An arginine in a loop of the target stood out at this site, a long, positively charged side chain just ahead of a serine-proline-glycine stretch. The target was an XRE family transcriptional regulator from Paenibacillus mucilaginosus, possibly a single domain of it, and the binder was a nanobody. All structures and binding outcomes here were computed, and none was measured.

Target sequence: MVGVKKAVIKKEVLLSEMKRKKVLSMKELASNTGISQSTLSLIMNGKRSPGSKVIGSMIAYFECSFERLFFYDTPLTKVNNK

Starting nanobody, numbered sequentially along the chain: QVQLQESGGGLVQAGGSLRLSCAASGTIFSLYDAGWYRQAPGKEREFVAAISSGGSTNYADSVKGRFTISRDNAKNTVYLQMNSLKPEDTAVYYCAVEREVDGGLYSEQYWGQGTQVTVSS

In silico complex, binder last:
């Protein structure tokens, strides 16, 4: 996708997918995805935006679409909630 | 740190042309993908055009054939040439840049303040 967009993880969906996969902690998620626990924390807290490496690893691990776990945010306007 | 400044907006009659510019400072602009977005009153922001760091371009269907994005890395500037303007092109136009850092772990993006384009009939 060519464009300037900020990906944001859907926290509630991530937690649901972790339950489905029986992943009980962020430490276990880090081990299973190869994404460090510190990187996961920064992304979950909104302090950093996920890059393609994180996005690809999460999509591969959970076997889902980008749209399942992520959405694009534009910081200058609010996103329509529907 | 990274700052973007749009210019070139204004009032123009339908069928006319405008050229928007976005000057980047505080970074190595050639490393970034760049793009233009627009937002009309009461509407969500929509994609207009983008140009990758390697020069590949992409356009929204509503502007294909009328708008051209280009970049001048020596001037740290991205341009949007807007031809055959229509009243529905009326919006605030925003410049944005994006790159990945730390080996693709994170994405960084920056946005300009916007420039108003008004197309009258």
């Amino acid at each position: 996708m060519v464009g300037v967009k900020k990906a944001v993880i859907k926290k509630e969906v991530l937690l649901s997918e972790m339950k489905r996969k029986k992943v009980l902690s962020m430490k276990e998620l880090a081990s299973n995805t190869g994404i460090s626990q510190s990187t996961l924390s920064l992304i979950m807290n909104g302090k950093r935006s996920p890059g393609s490496k994180v996005i690809g690893s999460m999509i591969a691990y959970f076997e889902c679409s980008f749209e399942r776990l992520f959405f694009y945010d534009t910081p200058l306007t609010k996103v329509n909630n529907k | 740190q990274v700052q973007l400044q749009e210019s070139g907006g204004g009032l123009v009659q339908a069928g006319g042309s405008l050229r928007l510019s976005c000057a980047a400072s505080g970074t190595i602009f050639s490393l970034y993908d760049a793009g233009w977005y627009r937002q009309a009153p009461g509407k969500e922001r929509e994609f207009v055009a983008a140009i990758s760091s390697g020069g590949s371009t992409n356009y929204a269907d509503s502007v294909k054939g009328r708008f051209t994005i280009s970049r001048d890395n020596a001037k740290n500037t991205v341009y949007l040439q807007m031809n055959s303007l229509k009243p529905e092109d009326t919006a605030v136009y925003y410049c944005a840049v994006e790159r990945e850092v730390d080996g693709g772990l994170y994405s960084e993006q920056y946005w300009g303040q916007g420039t108003q384009v008004t197309v009258s009939s």

The nanobody's CDR3 loop ran along the target's Arg48 to Lys53, while CDR2 and the framework met the target's N-terminal residues. Each mutant carried substitutions in the nanobody and was compared with the template, the best design up to that point.

## Mutant 1

In D33S+S56D+E108D+Q109Y, the outgoing Gln109 had hydrogen-bonded to the backbone of target Lys5 and rested on Lys6. Glu108 had grazed target Arg48, Asp33 had grazed Val4, and Ser56 had lacked a steady contact. The predicted binding verdict was an improvement, and this mutant became the template.

Tyr109 lay against target Val4, Lys5 and Lys6, and Asp108 took over the salt bridge to Arg48 from the binder's Asp102. Ser33 and Asp56 made only glancing contacts. The broad ring and the relocated charge pair were plausible contributors, though neither was tested alone.

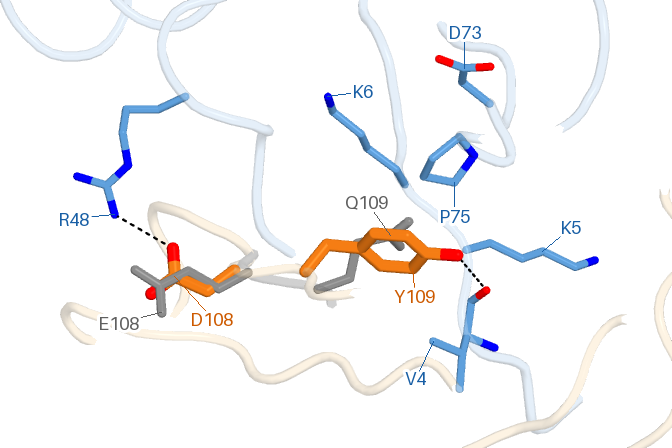
Q109Y and E108D by target Val4, Lys5, Lys6 and Arg48, with old side chains gray, new ones orange and target residues blue. Dashes in these pictures mark polar contacts in a single prediction; the text follows the consensus of the predictions, so the two can differ.

## Mutant 2

S33Y+A34F+Y106D+D108F replaced Tyr106, which had hydrogen-bonded to target Thr39 and packed against Thr39, Leu42, Ile43 and Arg48. It also replaced Asp108, the partner of Arg48, and two CDR1 residues that had brushed Val4. Owing to these substitutions, the modelled complex weakened greatly.

No reliable pose emerged. A small carboxylate was probably a poor match for the leucine and isoleucine surface, and phenylalanine could not form a salt bridge.

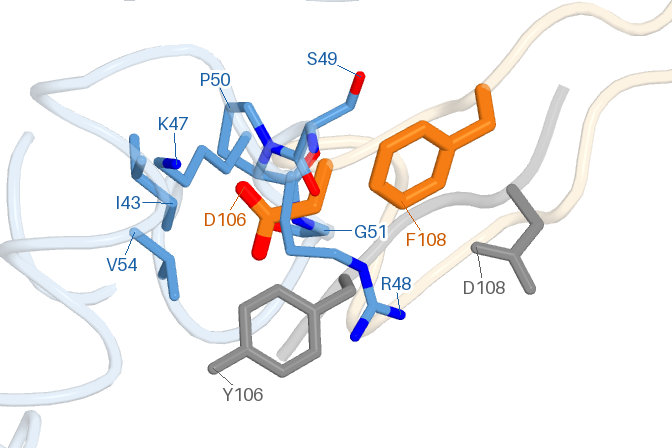
Y106D and D108F laid onto the template's pose, by target Ile43, Arg48 and Ser49.

## Mutant 3

L105I+Y106R changed the same tyrosine along with Leu105, which had leaned on target Lys53 and shared a backbone hydrogen bond with Gly51. On this pair, predicted binding went down sharply.

The binder could not be placed with confidence. Arginine may have been repelled by target Arg48, and isoleucine's branch near the backbone may have strained the loop.

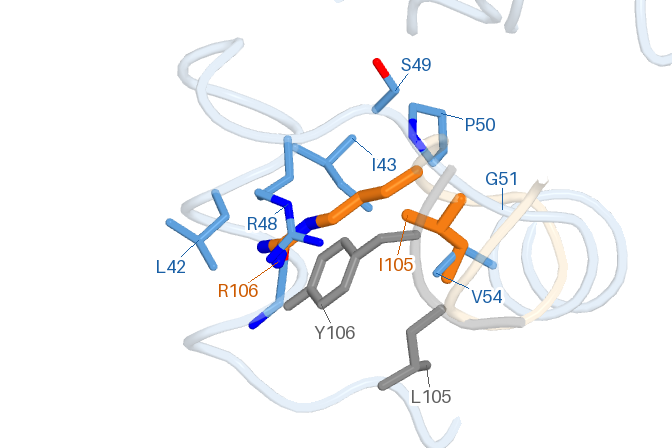
Y106R and L105I laid onto the template's pose, by target Thr39, Ile43, Arg48 and Gly51.

## Mutant 4

A34M+S107R altered Ala34, at the fringe of target Val4, and Ser107, whose backbone had bonded to that of target Ser49. The computed verdict was steady, and the template stayed.

Arg107 kept the backbone bond, which needed no particular side-chain group, and added packing on target Gly51. Met34 still only brushed Val4, while Tyr109 gained a hydrogen bond to the Lys5 backbone. The extra contacts brought no clear advantage.

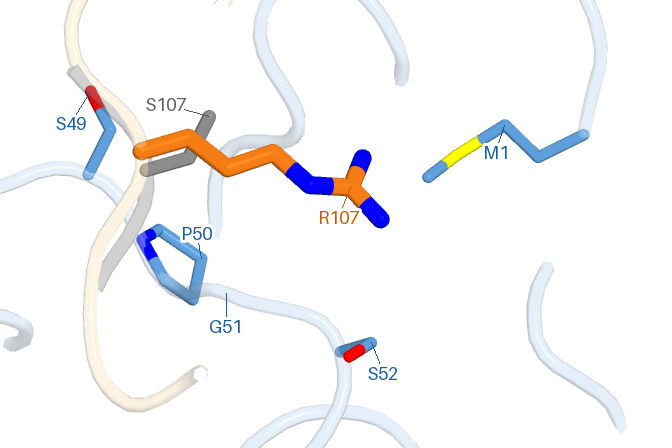
S107R by target Ser49, Pro50, Gly51 and Ser52.

## Mutant 5

S33A+G35S+G104N+S107P changed two CDR1 residues that had skimmed target Val4. It also changed Gly104 and Ser107, which had made backbone hydrogen bonds to target Ser52 and Lys53, and to Ser49, respectively. With this set, the predicted complex became much weaker.

No dependable pose was found. Proline lacks an amide hydrogen and may have broken the backbone pairing, while asparagine may have crowded a turn suited to glycine.

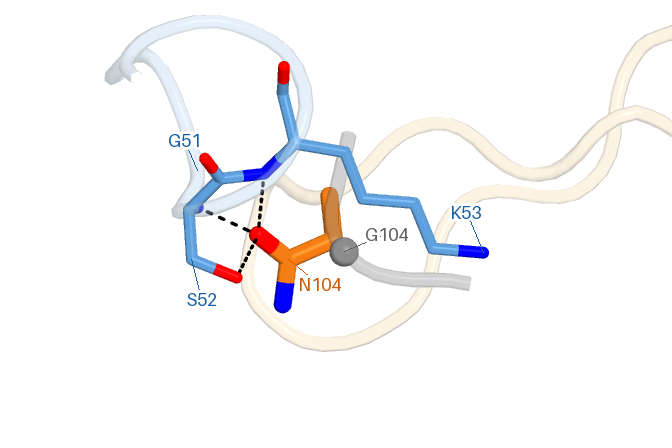
G104N by target Gly51, Ser52 and Lys53.

## Mutant 6

In A34P+S52T+D102T+Y106N, the binder's Ser52 had rested on target Val2, Ala34 and Asp102 had grazed Val4 and Arg48, and Tyr106 had covered the patch around Thr39. Expected binding fell steeply.

The pose was uncertain. Asparagine could hydrogen-bond but lacked tyrosine's reach and nonpolar face, and proline may also have distorted the end of CDR1.

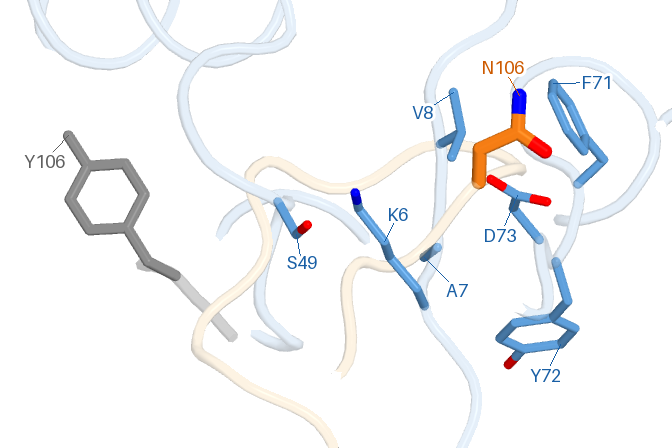
Y106N laid onto the template's pose, with target Lys6, Ala7, Ser49 and Phe71.

## Mutant 7

Y32S+A34M+S107R revisited Ala34, near target Val4, and Ser107, paired with Ser49, and also replaced Tyr32, which had no steady contact. The verdict was better predicted binding, and all three substitutions entered the template.

The contacts matched those of mutant 4, including Arg107 on target Gly51. Only Y32S separated the two mutants, so it apparently tipped the balance in this background. Ser32 made no steady contact either, leaving the gain unexplained by the interface.

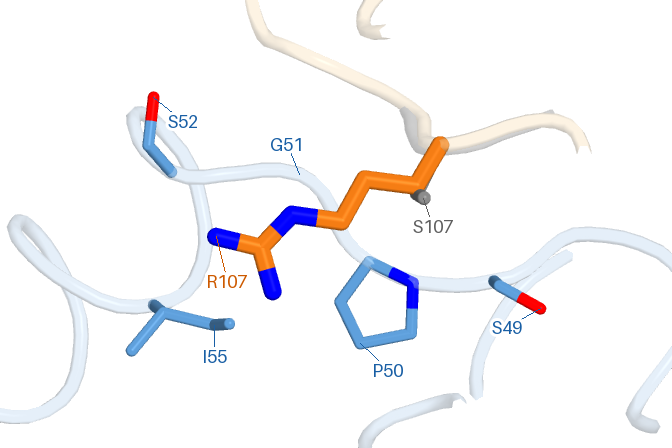
S107R by target Ser49, Gly51, Ser52 and Ile55.

## Mutant 8

S30G+D56G replaced Ser30, which had no lasting contact, and Asp56, which had grazed target Val2. Owing to this pair, the modelled complex strengthened, and the mutant became the template.

Gly30 remained clear of the target and Gly56 still grazed Val2. The contacts offered no explanation, although glycine may have let the loops settle more easily.

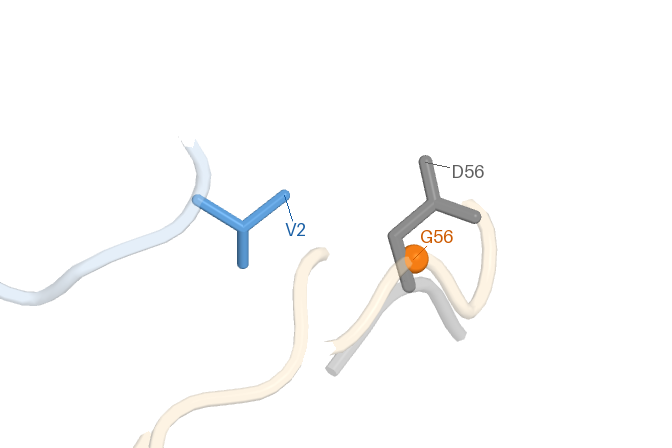
D56G beside target Val2.

## Mutant 9

S33M+T57S+G104L changed Ser33 and Thr57, both lightly touching the target's N-terminus, and Gly104, bonded to the backbone of target Ser52 and Lys53. Here predicted binding dropped a long way.

No convincing pose remained. As with asparagine earlier, a side chain at position 104 may have obstructed the close approach of the backbones.

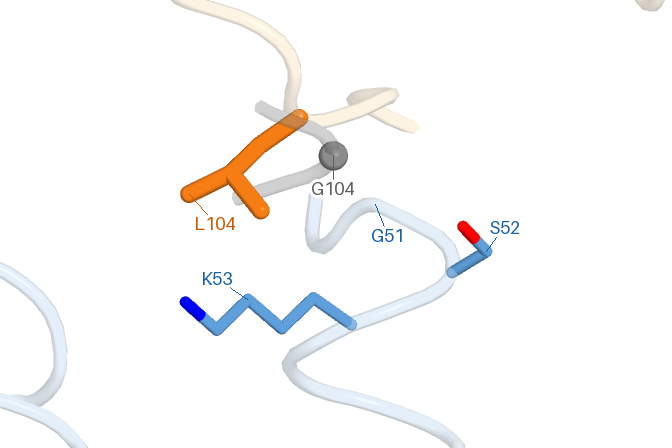
G104L laid onto the template's pose, by target Gly51, Ser52 and Lys53.

## Mutant 10

S33D+G56F+D108F+Y109L replaced two small residues near target Val2, together with Asp108, paired with Arg48, and Tyr109. That tyrosine had covered target Val4, Lys5, Lys6 and Pro75 and bonded to the Lys5 backbone. The computed verdict was far worse binding.

The complex had no trustworthy pose. Losing both the charge pair and the ring was a likelier cause than Asp33, which the starting design had accommodated.

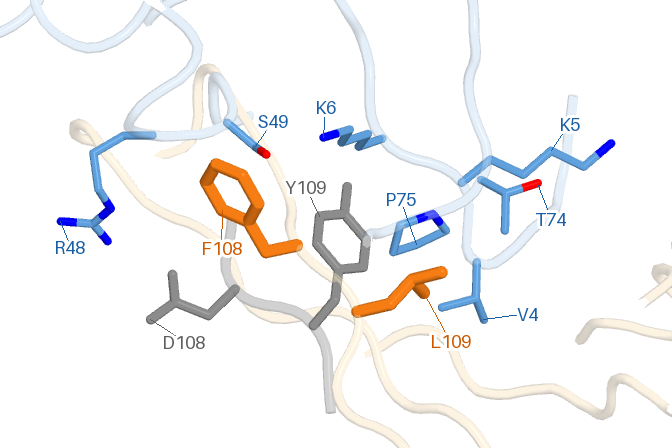
Y109L and D108F laid onto the template's pose, by target Val4, Lys5, Arg48 and Pro75.

## Mutant 11

A50S+G104F+R107H+Y109L altered Ala50, which had sat against target Val2 and Gly3, and Gly104 and Arg107, which had followed the Ser49 to Lys53 backbone. Tyr109, on Val4 to Lys6, changed too. Under these substitutions, the predicted complex weakened severely.

No pose could be assigned reliably. Bulk at position 104 was again a suspect, but leucine's smaller surface at 109 and the other changes could have contributed.

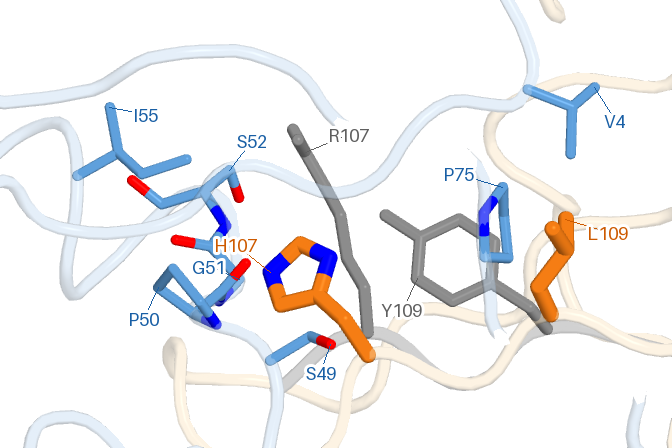
Y109L and R107H laid onto the template's pose, by target Val4, Ser49, Gly51 and Pro75.

## Mutant 12

R107M+Y109E replaced Arg107, which had met target Ser49 and Gly51, and Tyr109, which had spanned Val4 to Lys6 and Pro75. For this pair, expected binding went down.

Met107 kept the Ser49 backbone bond but lost the Gly51 packing, and Glu109 retained only Pro75. The binder's Glu98 picked up contacts with target Val4 and Lys5, evidently without compensating. Despite the nearby lysines, this surface seemed to suit a ring better than a negative charge.

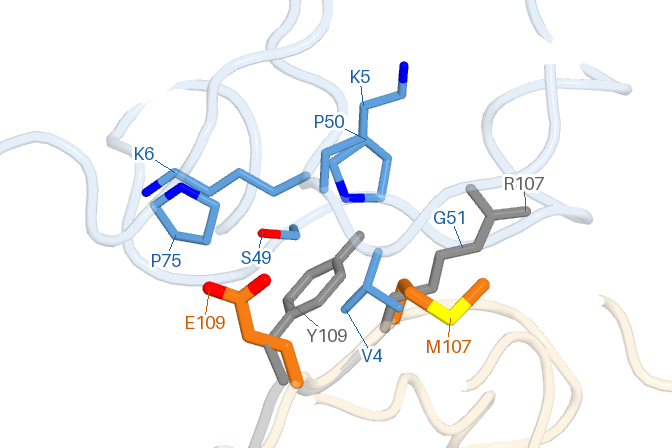
Y109E and R107M by target Val4, Lys5, Lys6, Gly51 and Pro75.

## Mutant 13

E98N+Y106T changed Glu98, which had skimmed target Gly3 to Lys5, and Tyr106, seated on Thr39, Ile43 and Arg48. By prediction, binding was much worse.

The pose was again in doubt. Threonine kept a hydroxyl but was probably too short to reach Thr39 or cover Ile43. Every replacement of Tyr106 had now gone this way, though always alongside other substitutions.

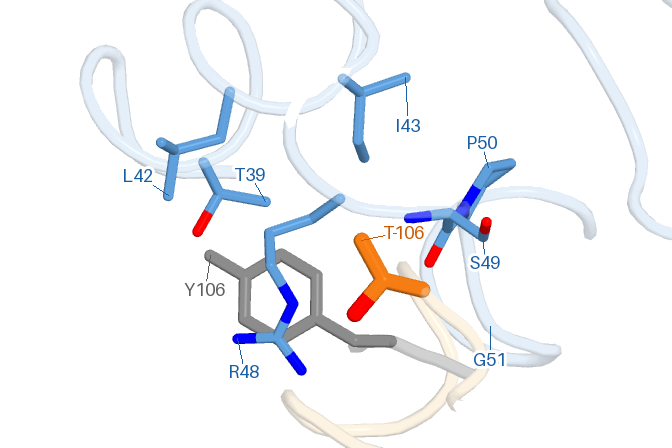
Y106T laid onto the template's pose, by target Thr39, Leu42, Ile43 and Arg48.

## Mutant 14

S33N+T57M replaced Ser33, in light contact with target Val2 to Val4, and Thr57, at the edge of Val2. Owing to these changes, the computed complex weakened.

Asn33 gained a hydrogen bond to the backbone of target Gly3, and Met57 stayed peripheral. Tyr106 reached target Leu42, but Arg107 lost its packing on Gly51 and Tyr109 on Pro75. The new bond may have come at the cost of shifting CDR3.

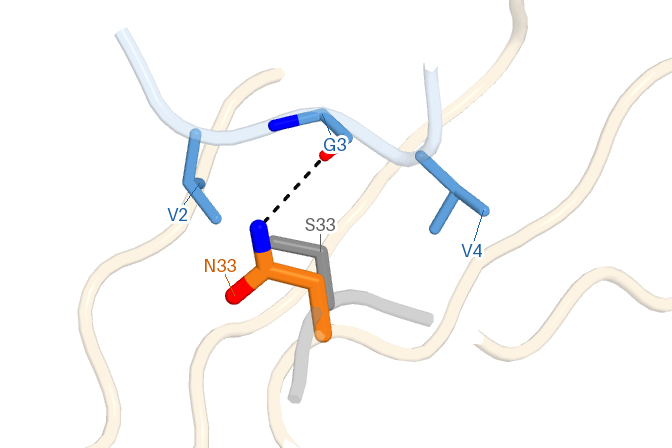
S33N by target Val2, Gly3 and Val4.

## Mutant 15

In N58T+L105F+Y110M, Asn58 had packed on target Val2 and bonded to its backbone, Leu105 had met Gly51 and Lys53, and Tyr110 had lacked a steady contact. Predicted binding went down markedly.

Phe105 kept its contacts and added target Ile35, Thr39 and Val54, while Met110 stayed off the target. However, Thr58 lost the hydrogen bond, Glu100 stopped packing on target Ser52, and Tyr109 left Val4. More packing at one position apparently did not offset losses elsewhere.

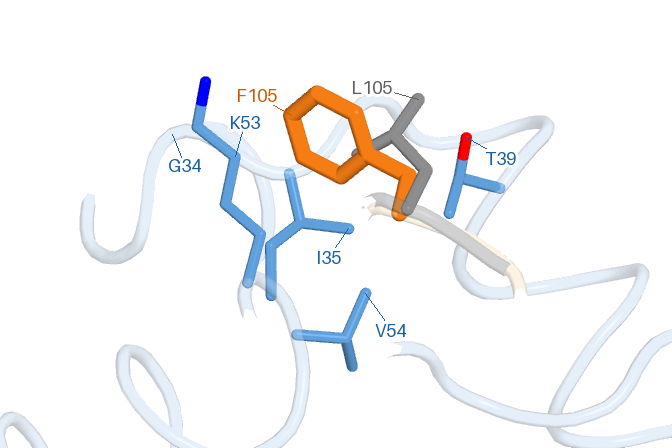
L105F by target Ile35, Thr39, Lys53 and Val54.

## Mutant 16

S33Y+L105G changed Ser33, near target Val2 to Val4, and Leu105, on Lys53. The modelled verdict was a large decline.

Gly105 kept the backbone bond to target Gly51 but lost the Lys53 packing, and Glu100 no longer packed on target Ser52. Tyr33 pressed on Val4, while the binder's Ala50 and Ser52 lost their packing on Val2. The ring may have displaced the target's N-terminus as the missing leucine loosened CDR3.

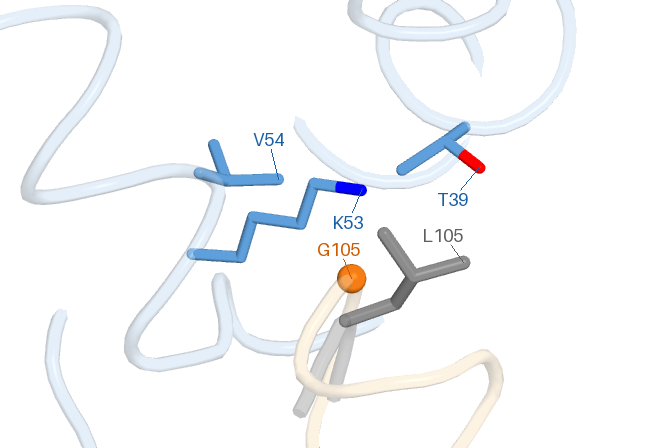
L105G by target Thr39, Lys53 and Val54.

## The preferred design

Mutant 8 was the best overall, with a confidently modelled interface and far better predicted binding than the start. It carried S30G+Y32S+D33S+A34M+S56G+S107R+E108D+Q109Y.

Final sequence: QVQLQESGGGLVQAGGSLRLSCAASGTIFGLSSMGWYRQAPGKEREFVAAISSGGGTNYADSVKGRFTISRDNAKNTVYLQMNSLKPEDTAVYYCAVEREVDGGLYRDYYWGQGTQVTVSS

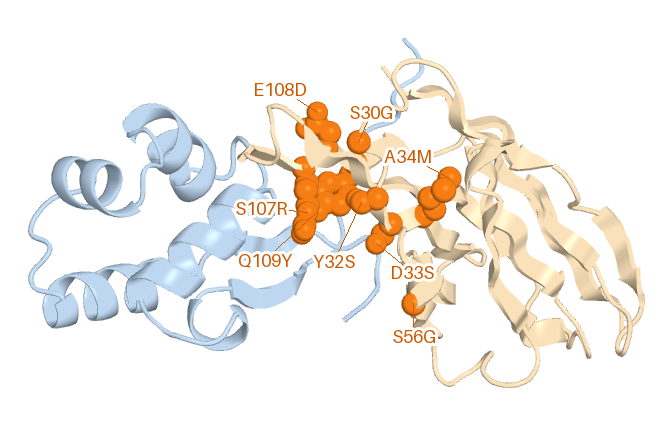
The whole final complex, with the target pale blue, the binder pale orange and side chains that differ from the start as orange spheres.

The predictions favored a CDR3 whose backbone paired with target Ser49 to Lys53, with glycine at binder position 104, leucine at 105 and arginine at 107, and with Glu100 hydrogen-bonded to target Ser52. They favored tyrosine at 106 for target Thr39, Ile43 and Arg48, aspartate at 108 for Arg48, and tyrosine at 109 across Val4 to Lys6 and Pro75. Binder Asn58 and Tyr37 held the backbone of the target's N-terminus, Trp111 covered Pro75 to Thr77, and small residues suited positions 30, 32, 33 and 56.

The predictions disfavored designs that replaced Tyr106, added a side chain at 104, put proline at 107, removed the acid at 108 or the ring at 109, or enlarged position 33. Because these substitutions came in groups, the recurring patterns at 104 and 106 were the firmest guide to what to avoid.